# Fitting a minibinder to a Devosia acetyltransferase

The surface this binder covers spans helices, strands and loops, mixing aromatic side chains with many acidic ones. It belongs to a GNAT family N-acetyltransferase from Devosia. The binder is a 65-residue helical miniprotein that meets it mainly through three helices and a C-terminal tail.

Target sequence: MAQARVAPQGVTFRAANAEDVDAIVDIFGRSRAVAMPFLPKLHTAEEDRGFIAGVISEARVTLVSLDKPIGFMAETEGWIDHLYLHPDFRGRGIGEALVRQAMARQGRLQLWCFAENYPARRFYERLSFAIERQTSGDNEEGLPDILYVWQREPA

Starting binder sequence: METDEETAERYRRGGEDMVARFYGLMTPKEKELVEKKYKETKGMDPEERRREGRENLKHVFRWKN

Predicted structure:
Amino acid sequence: MAQARVAPQGVTFRAANAEDVDAIVDIFGRSRAVAMPFLPKLHTAEEDRGFIAGVISEARVTLVSLDKPIGFMAETEGWIDHLYLHPDFRGRGIGEALVRQAMARQGRLQLWCFAENYPARRFYERLSFAIERQTSGDNEEGLPDILYVWQREPA
Amino acid sequence: METDEETAERYRRGGEDMVARFYGLMTPKEKELVEKKYKETKGMDPEERRREGRENLKHVFRWKN
Repeated sequence: MAQARVAPQGVTFRAANAEDVDAIVDIFGRSRAVAMPFLPKLHTAEEDRGFIAGVISEARVTLVSLDKPIGFMAETEGWIDHLYLHPDFRGRGIGEALVRQAMARQGRLQLWCFAENYPARRFYERLSFAIERQTSGDNEEGLPDILYVWQREPA
Repeated sequence: METDEETAERYRRGGEDMVARFYGLMTPKEKELVEKKYKETKGMDPEERRREGRENLKHVFRWKN
């Protein structure tokens, strides 16, 4: 049974599995280093791998590929937990397509976003996510973050 | 004093499987933050406690954009 779907610019989407751990770890680390250089380094490579293996086990993880993996989205009930794209593939509608797939599956979505990640904040606000809560950084990073919420309007 | 494995099992028995899965990968600060929420929710309705714990995990441990 075919599991891949074609999206804008010829990328494909499929469900990730345990064999994708290393590819997703690479995307996770590379994308965060470029997009969020303000983040402290708190975890080892081994801890990152264990974390990503756990995410694949606990969440719906969609892998985005062209010639090779270029991004992923992790979602759980009511949440977009991660959305990362290789920097060279941003601004092409791929992130929006992923979020709208999650919106089609779920009537309400939440996510945490660092307050200093302005590009991500603009992205989610454009997709009708609204600020529900802001914190001063009672988290591992000690950095302010924002709880965003989107909810489907009644028909 | 509980070991990490004993703590993870406590969360698992309470239905907080995600916290249990990731506990051994947490730094001391992360463990402190999840344990603080656990103490704060003592006596809460079990379903409400699980919901609070899940939201806290996503706030304090790596589940951000």

All structures and binding effects described here are computed, and none is measured. Each variant makes one replacement in the parent, the best design so far, and becomes the new parent only if computed binding goes up.

## K29A

Q: Binder Lys29, in helix 3, hydrogen-bonds to the backbone of target Asn139 and lies against target Glu140. What happens with alanine here?

A: Computed binding goes down sharply, and the variant has no reliably predicted pose. Alanine lacks both the reach and the positive charge that probably suit lysine to this acidic target loop.

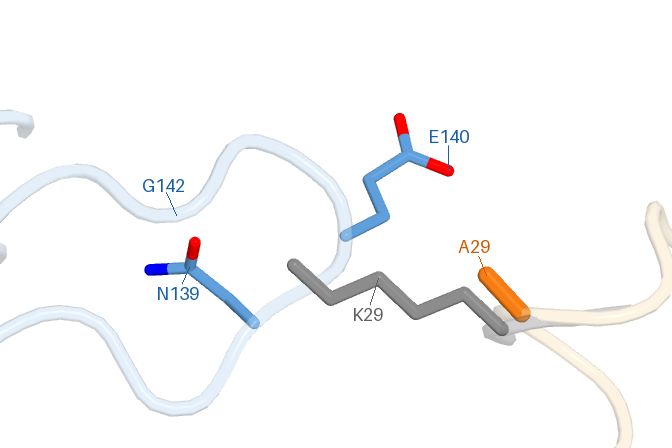
K29A laid onto the parent's pose near target Asn139 and Glu140, with the old side chain gray, the new one orange and target residues blue. Dashes in these pictures mark polar contacts in a single prediction; the text follows the consensus of the predictions, so the two can differ.

## F22E

Q: Binder Phe22, in helix 2, rests on target Phe51, Gly54 and Val55. How does glutamate fare in its place?

A: Computed binding falls a long way, and the binder cannot be placed with confidence. A charged group is probably costly to bury against this nonpolar helix face, and the ring's packing is gone.

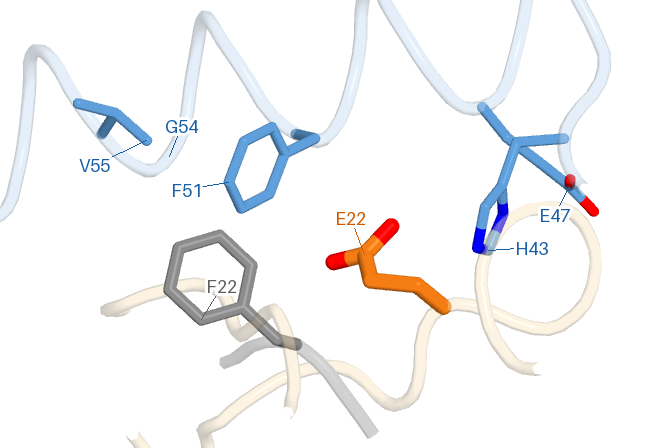
F22E laid onto the parent's pose, with target Phe51, Gly54 and Val55.

## R62M

Q: In the binder's tail, Arg62 touches target Phe28, His43 and Phe51 and forms a salt bridge with target Asp48, while sitting near the target's positive Arg32. What does methionine do?

A: Computed binding goes down. The binder adopts a different pose, in which Met62 only grazes target Leu83 and Tyr84. The salt bridge likely helps position the tail, outweighing any repulsion from Arg32.

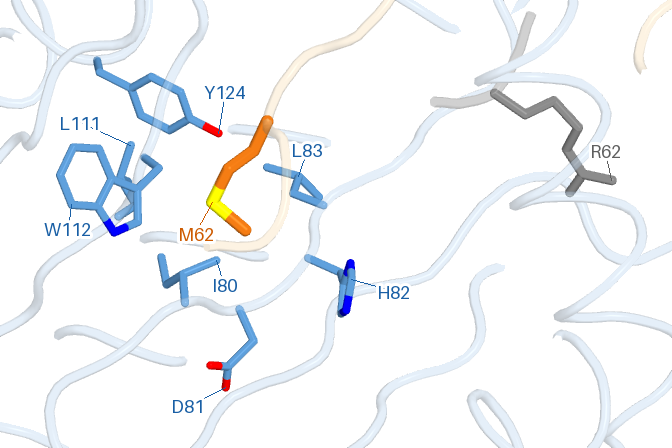
R62M with the parent laid onto the new pose, near target His82, Leu83 and Trp112.

## H59G

Q: Binder His59, in helix 4, contacts target Trp112, Thr135 and Asp138, and hydrogen-bonds to target Asp145 and the Asp138 backbone. What if it becomes glycine?

A: The replacement lowers computed binding. Gly59 makes only glancing contact, and binder Val60 stops packing against target Asn139. The missing side-chain interactions are a likely cause, and glycine may also loosen the helix.

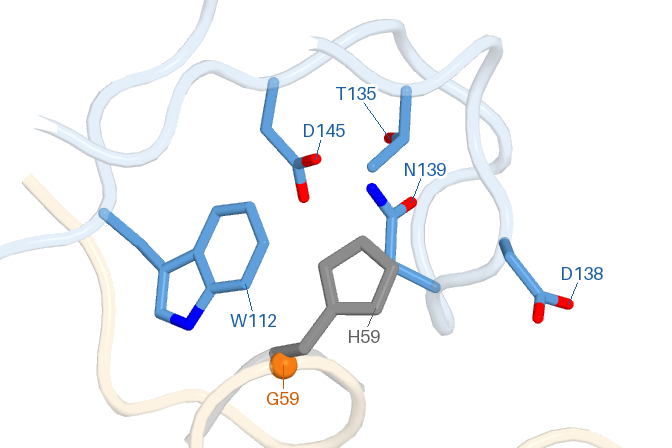
H59G beside target Trp112, Thr135, Asp138 and Asp145.

## K64R

Q: Lys64, in the binder's tail, lies against target Trp112, Phe114 and Asp145 and pairs with target Glu141, while its backbone hydrogen-bonds to target Tyr84. How does arginine compare?

A: Computed binding goes up, and K64R is carried forward. Arg64 keeps the side-chain contacts, reaches target Asn139 and forms salt bridges with both Glu141 and Asp145. Its backbone bond moves to target Arg32. Elsewhere, binder Thr27 gains a hydrogen bond to target Glu140, though some packing is lost. Arginine's broad charged group probably spans the two acids better than lysine's amine.

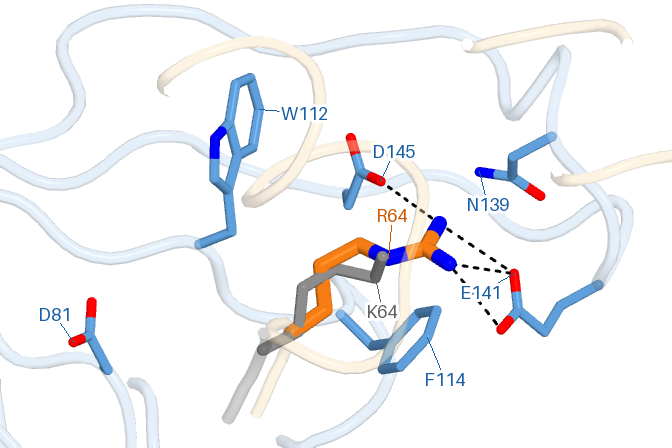
K64R among target Trp112, Phe114, Glu141 and Asp145.

## R64G

Q: Binder Arg64 now bridges target Glu141 and Asp145 and lies against target Trp112, Phe114 and Asn139. What follows from glycine here?

A: Computed binding goes down steeply. Gly64 makes backbone hydrogen bonds to target Arg32 and Tyr84, but the packing and salt bridges vanish. The side chain appears to supply much of this position's value.

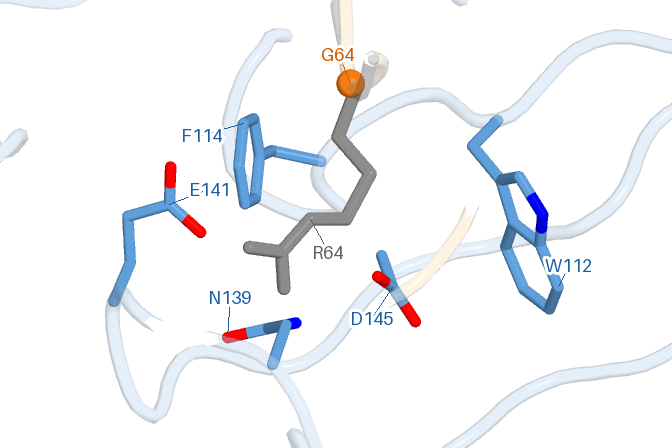
R64G with target Trp112, Phe114, Glu141 and Asp145.

## N65Q

Q: The binder's C-terminal Asn65 pairs its backbone with those of target Trp112 and Phe114, and its side chain also hydrogen-bonds to the Trp112 backbone. What does glutamine, one carbon longer, change?

A: Computed binding rises, so N65Q joins K64R in the parent. Gln65 keeps the backbone pairing, hydrogen-bonds to the backbone of target Ile80, and both touches and hydrogen-bonds to target Tyr124. The extra length seems to bring the amide within reach of these partners.

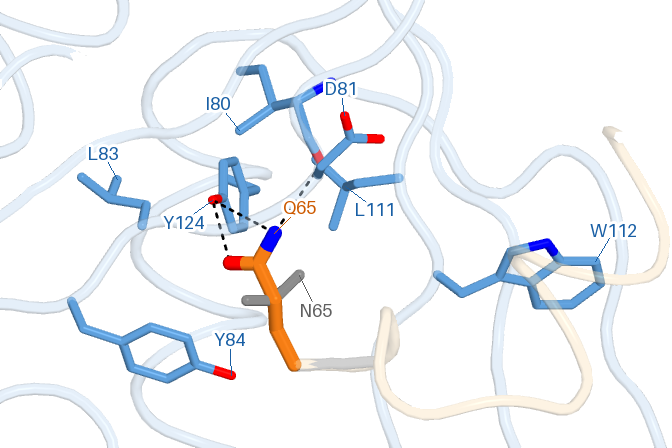
N65Q near target Ile80, Trp112 and Tyr124.

## M26L

Q: Binder Met26, in the loop after helix 2, just brushes target His43. What is the effect of leucine?

A: Computed binding stays about level, and the parent keeps methionine. Leu26 has no lasting contact with the target. Some contacts shift elsewhere, but neither side chain seems to contribute much directly.

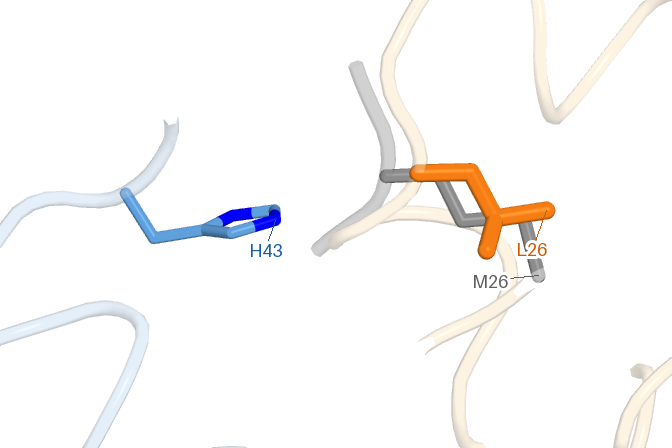
M26L beside target His43.

## Q65W

Q: Binder Gln65 hydrogen-bonds through its side chain to target Tyr124 and the backbone of target Ile80. How does tryptophan fare at the tail's tip?

A: Computed binding goes far down. Trp65 keeps the backbone pairing and presses against target Ile80, His82, Leu83, Tyr84, Leu111, Cys113 and Tyr124, but the side-chain hydrogen bonds disappear. More contact need not mean a better fit: this pocket probably prefers a slim polar group to a bulky ring.

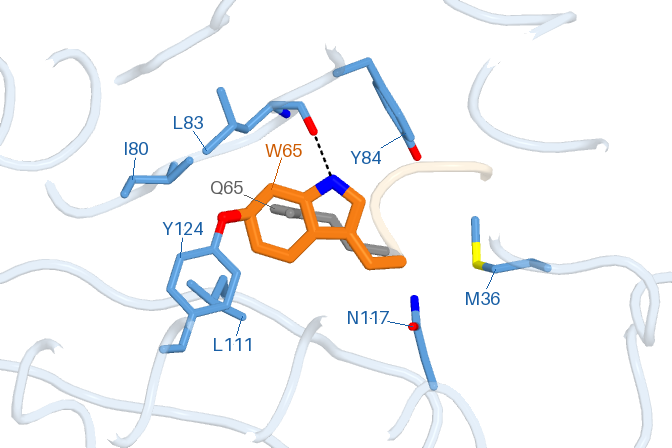
Q65W among target Ile80, Leu83, Tyr84, Leu111 and Tyr124.

## K36V

Q: Binder Lys36, in helix 3, has no persistent contact with the target. What happens with valine?

A: Computed binding is essentially unchanged, and the replacement is not kept. Val36 also stays clear of the target, which likely explains the tolerance.

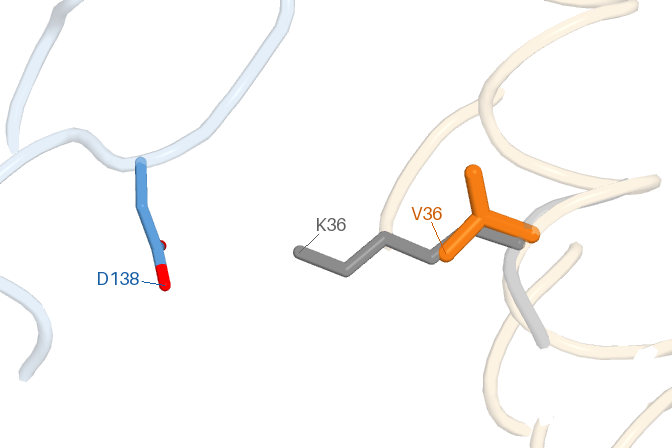
K36V with target Asp138.

## R64G alongside Gln65

Q: Binder Arg64 still pairs with target Glu141 and Asp145 and rests on target Trp112 and Phe114. What does glycine do now that its neighbor is Gln65?

A: Once again, computed binding drops sharply. Gly64 is left with only backbone bonds to target Arg32 and Tyr84. Glutamine next door apparently cannot make up for the missing arginine.

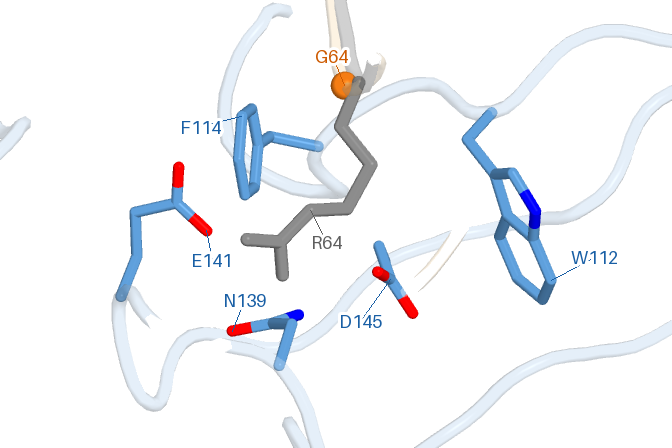
R64G near target Trp112, Phe114, Glu141 and Asp145.

## K58Q

Q: Binder Lys58, in helix 4, hydrogen-bonds to target Thr76, lies along target Trp79 and forms a salt bridge with target Asp81. How does neutral glutamine compare?

A: Computed binding goes down. Gln58 still touches Trp79, but loses Thr76 and offers Asp81 only a hydrogen bond. This suggests that the charge pairing matters.

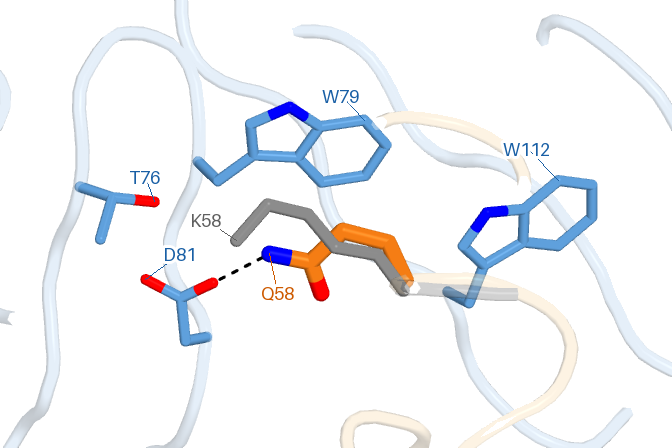
K58Q with target Thr76, Trp79 and Asp81.

## K58V

Q: What if the same binder Lys58, with its contacts to target Thr76, Trp79 and Asp81, becomes valine?

A: This time the fall in computed binding is large. Val58 holds none of those contacts. The order of lysine, then glutamine, then valine suggests that reach and charge both count, although valine's poor fit to helices may contribute.

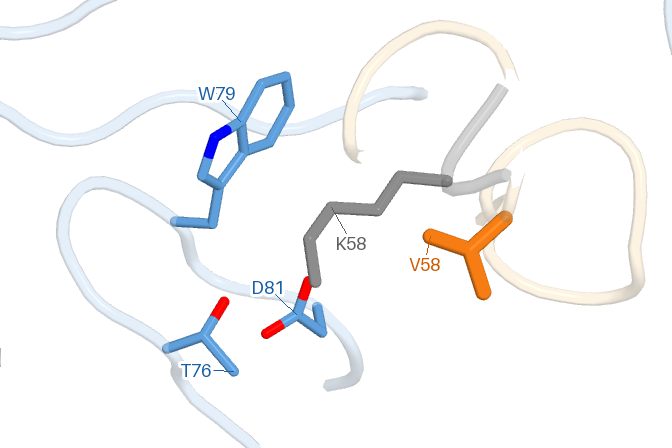
K58V beside target Thr76, Trp79 and Asp81.

## F61I

Q: Phe61, at the start of the binder's tail, leans on target Phe51. What does isoleucine, also hydrophobic, do here?

A: Computed binding goes down markedly. Ile61 makes no sustained contact with the target. Hydrophobicity alone seems insufficient, as the shorter, branched side chain lacks the ring's reach and flat face.

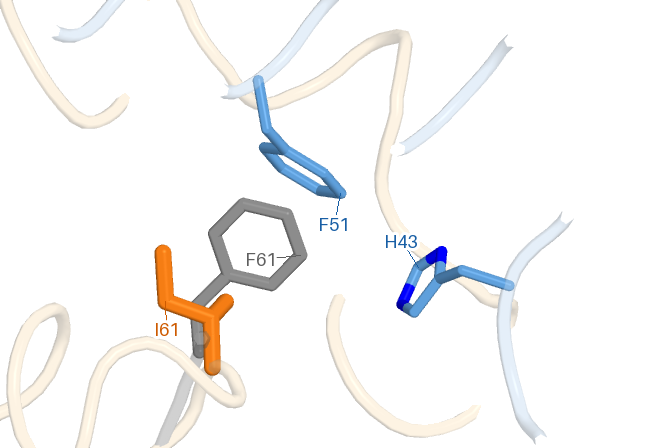
F61I near target His43 and Phe51.

## F22T

Q: In the current parent, binder Phe22 covers target Phe51 and Gly54. How does small, uncharged threonine fare?

A: Computed binding drops heavily. Thr22 does not settle against the target, and binder Arg21 loses its contacts with target Gly54 and Ser57. Since glutamate and threonine both fare badly, the lost ring is a likelier common cause than charge.

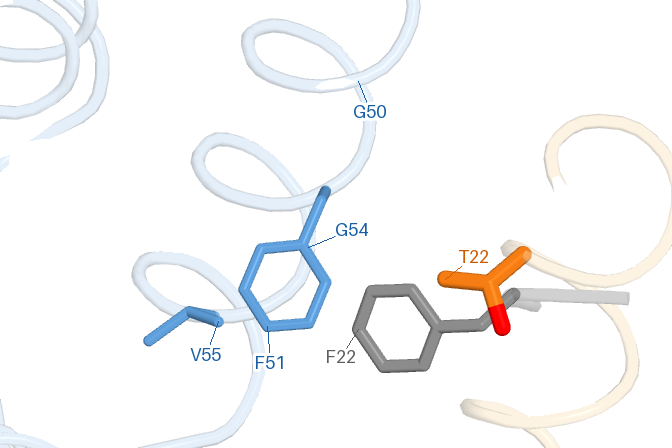
F22T with target Gly50, Phe51, Gly54 and Val55.

## W63Y

Q: Trp63, in the binder's tail, sits against target Phe51, Asp81 and His82 and hydrogen-bonds to that aspartate. What happens with tyrosine?

A: Computed binding goes up, and W63Y enters the parent. Tyr63 touches the same residues without the hydrogen bond, while binder Glu55 gains contact with target Trp79. The smaller ring may fit more easily, but the contacts do not clearly explain the gain.

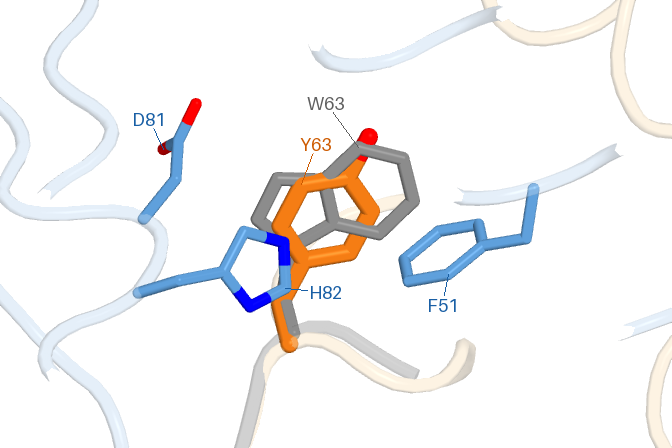
W63Y among target Phe51, Asp81 and His82.

## E55L

Q: Binder Glu55, in helix 4, now rests on target Trp79. What does leucine change?

A: Computed binding goes down, even though Leu55 touches both target Trp79 and Trp112. Binder Glu30 now lies near the like-charged target Glu140, which may cost something, but the local contacts leave the loss unexplained.

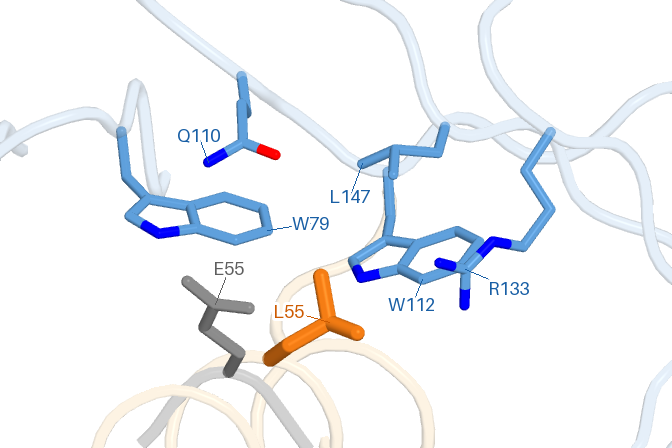
E55L near target Trp79, Trp112 and Arg133.

## H59W

Q: Binder His59 lies against target Trp112 and hydrogen-bonds to target Asp145. How does the larger tryptophan compare?

A: Computed binding goes down sharply, and no dependable pose emerges. With glycine also unfavorable, the site seems to suit a modest polar ring, and tryptophan may simply crowd it.

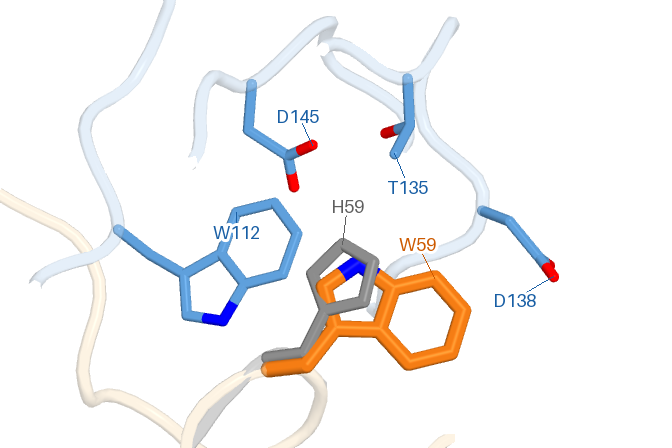
H59W laid onto the parent's pose, with target Trp112, Asp138 and Asp145.

## The resulting design

The best design carries K64R, N65Q and W63Y, all in the tail. Its computed binding is far above that of the starting binder, and its interface is predicted with confidence.

Final binder sequence: METDEETAERYRRGGEDMVARFYGLMTPKEKELVEKKYKETKGMDPEERRREGRENLKHVFRYRQ

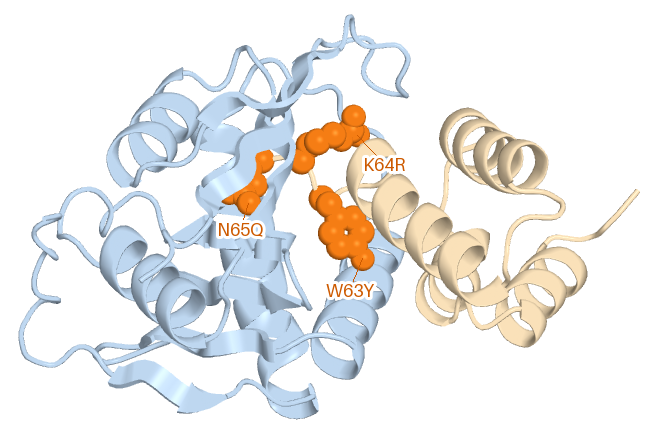
The whole final complex, with the target pale blue, the binder pale orange and the side chains from W63Y, K64R and N65Q as orange spheres.

## What this target wants from a binder

The predictions favor long, positive side chains facing the target's acids: binder Lys29 at the loop from Asp138 to Glu140, Lys58 at Asp81, Arg62 at Asp48, and Arg64 between Glu141 and Asp145. Around target Phe51 they favor aromatic rings, with phenylalanine at binder positions 22 and 61 and tyrosine over tryptophan at 63.

Two sites favor polar groups of a particular size. Binder His59 suits target Trp112 and Asp145, while binder Gln65 reaches target Ile80 and Tyr124 and keeps its backbone paired with the target's strand.

The predictions argue against shortening or neutralizing the positive anchors, removing the phenylalanine rings, or placing tryptophan at binder position 59 or 65. Leucine at 55 is also disfavored, despite its added packing. Binder positions 26 and 36, which make little or no contact, tolerate the replacements tried but gain no computed binding from them.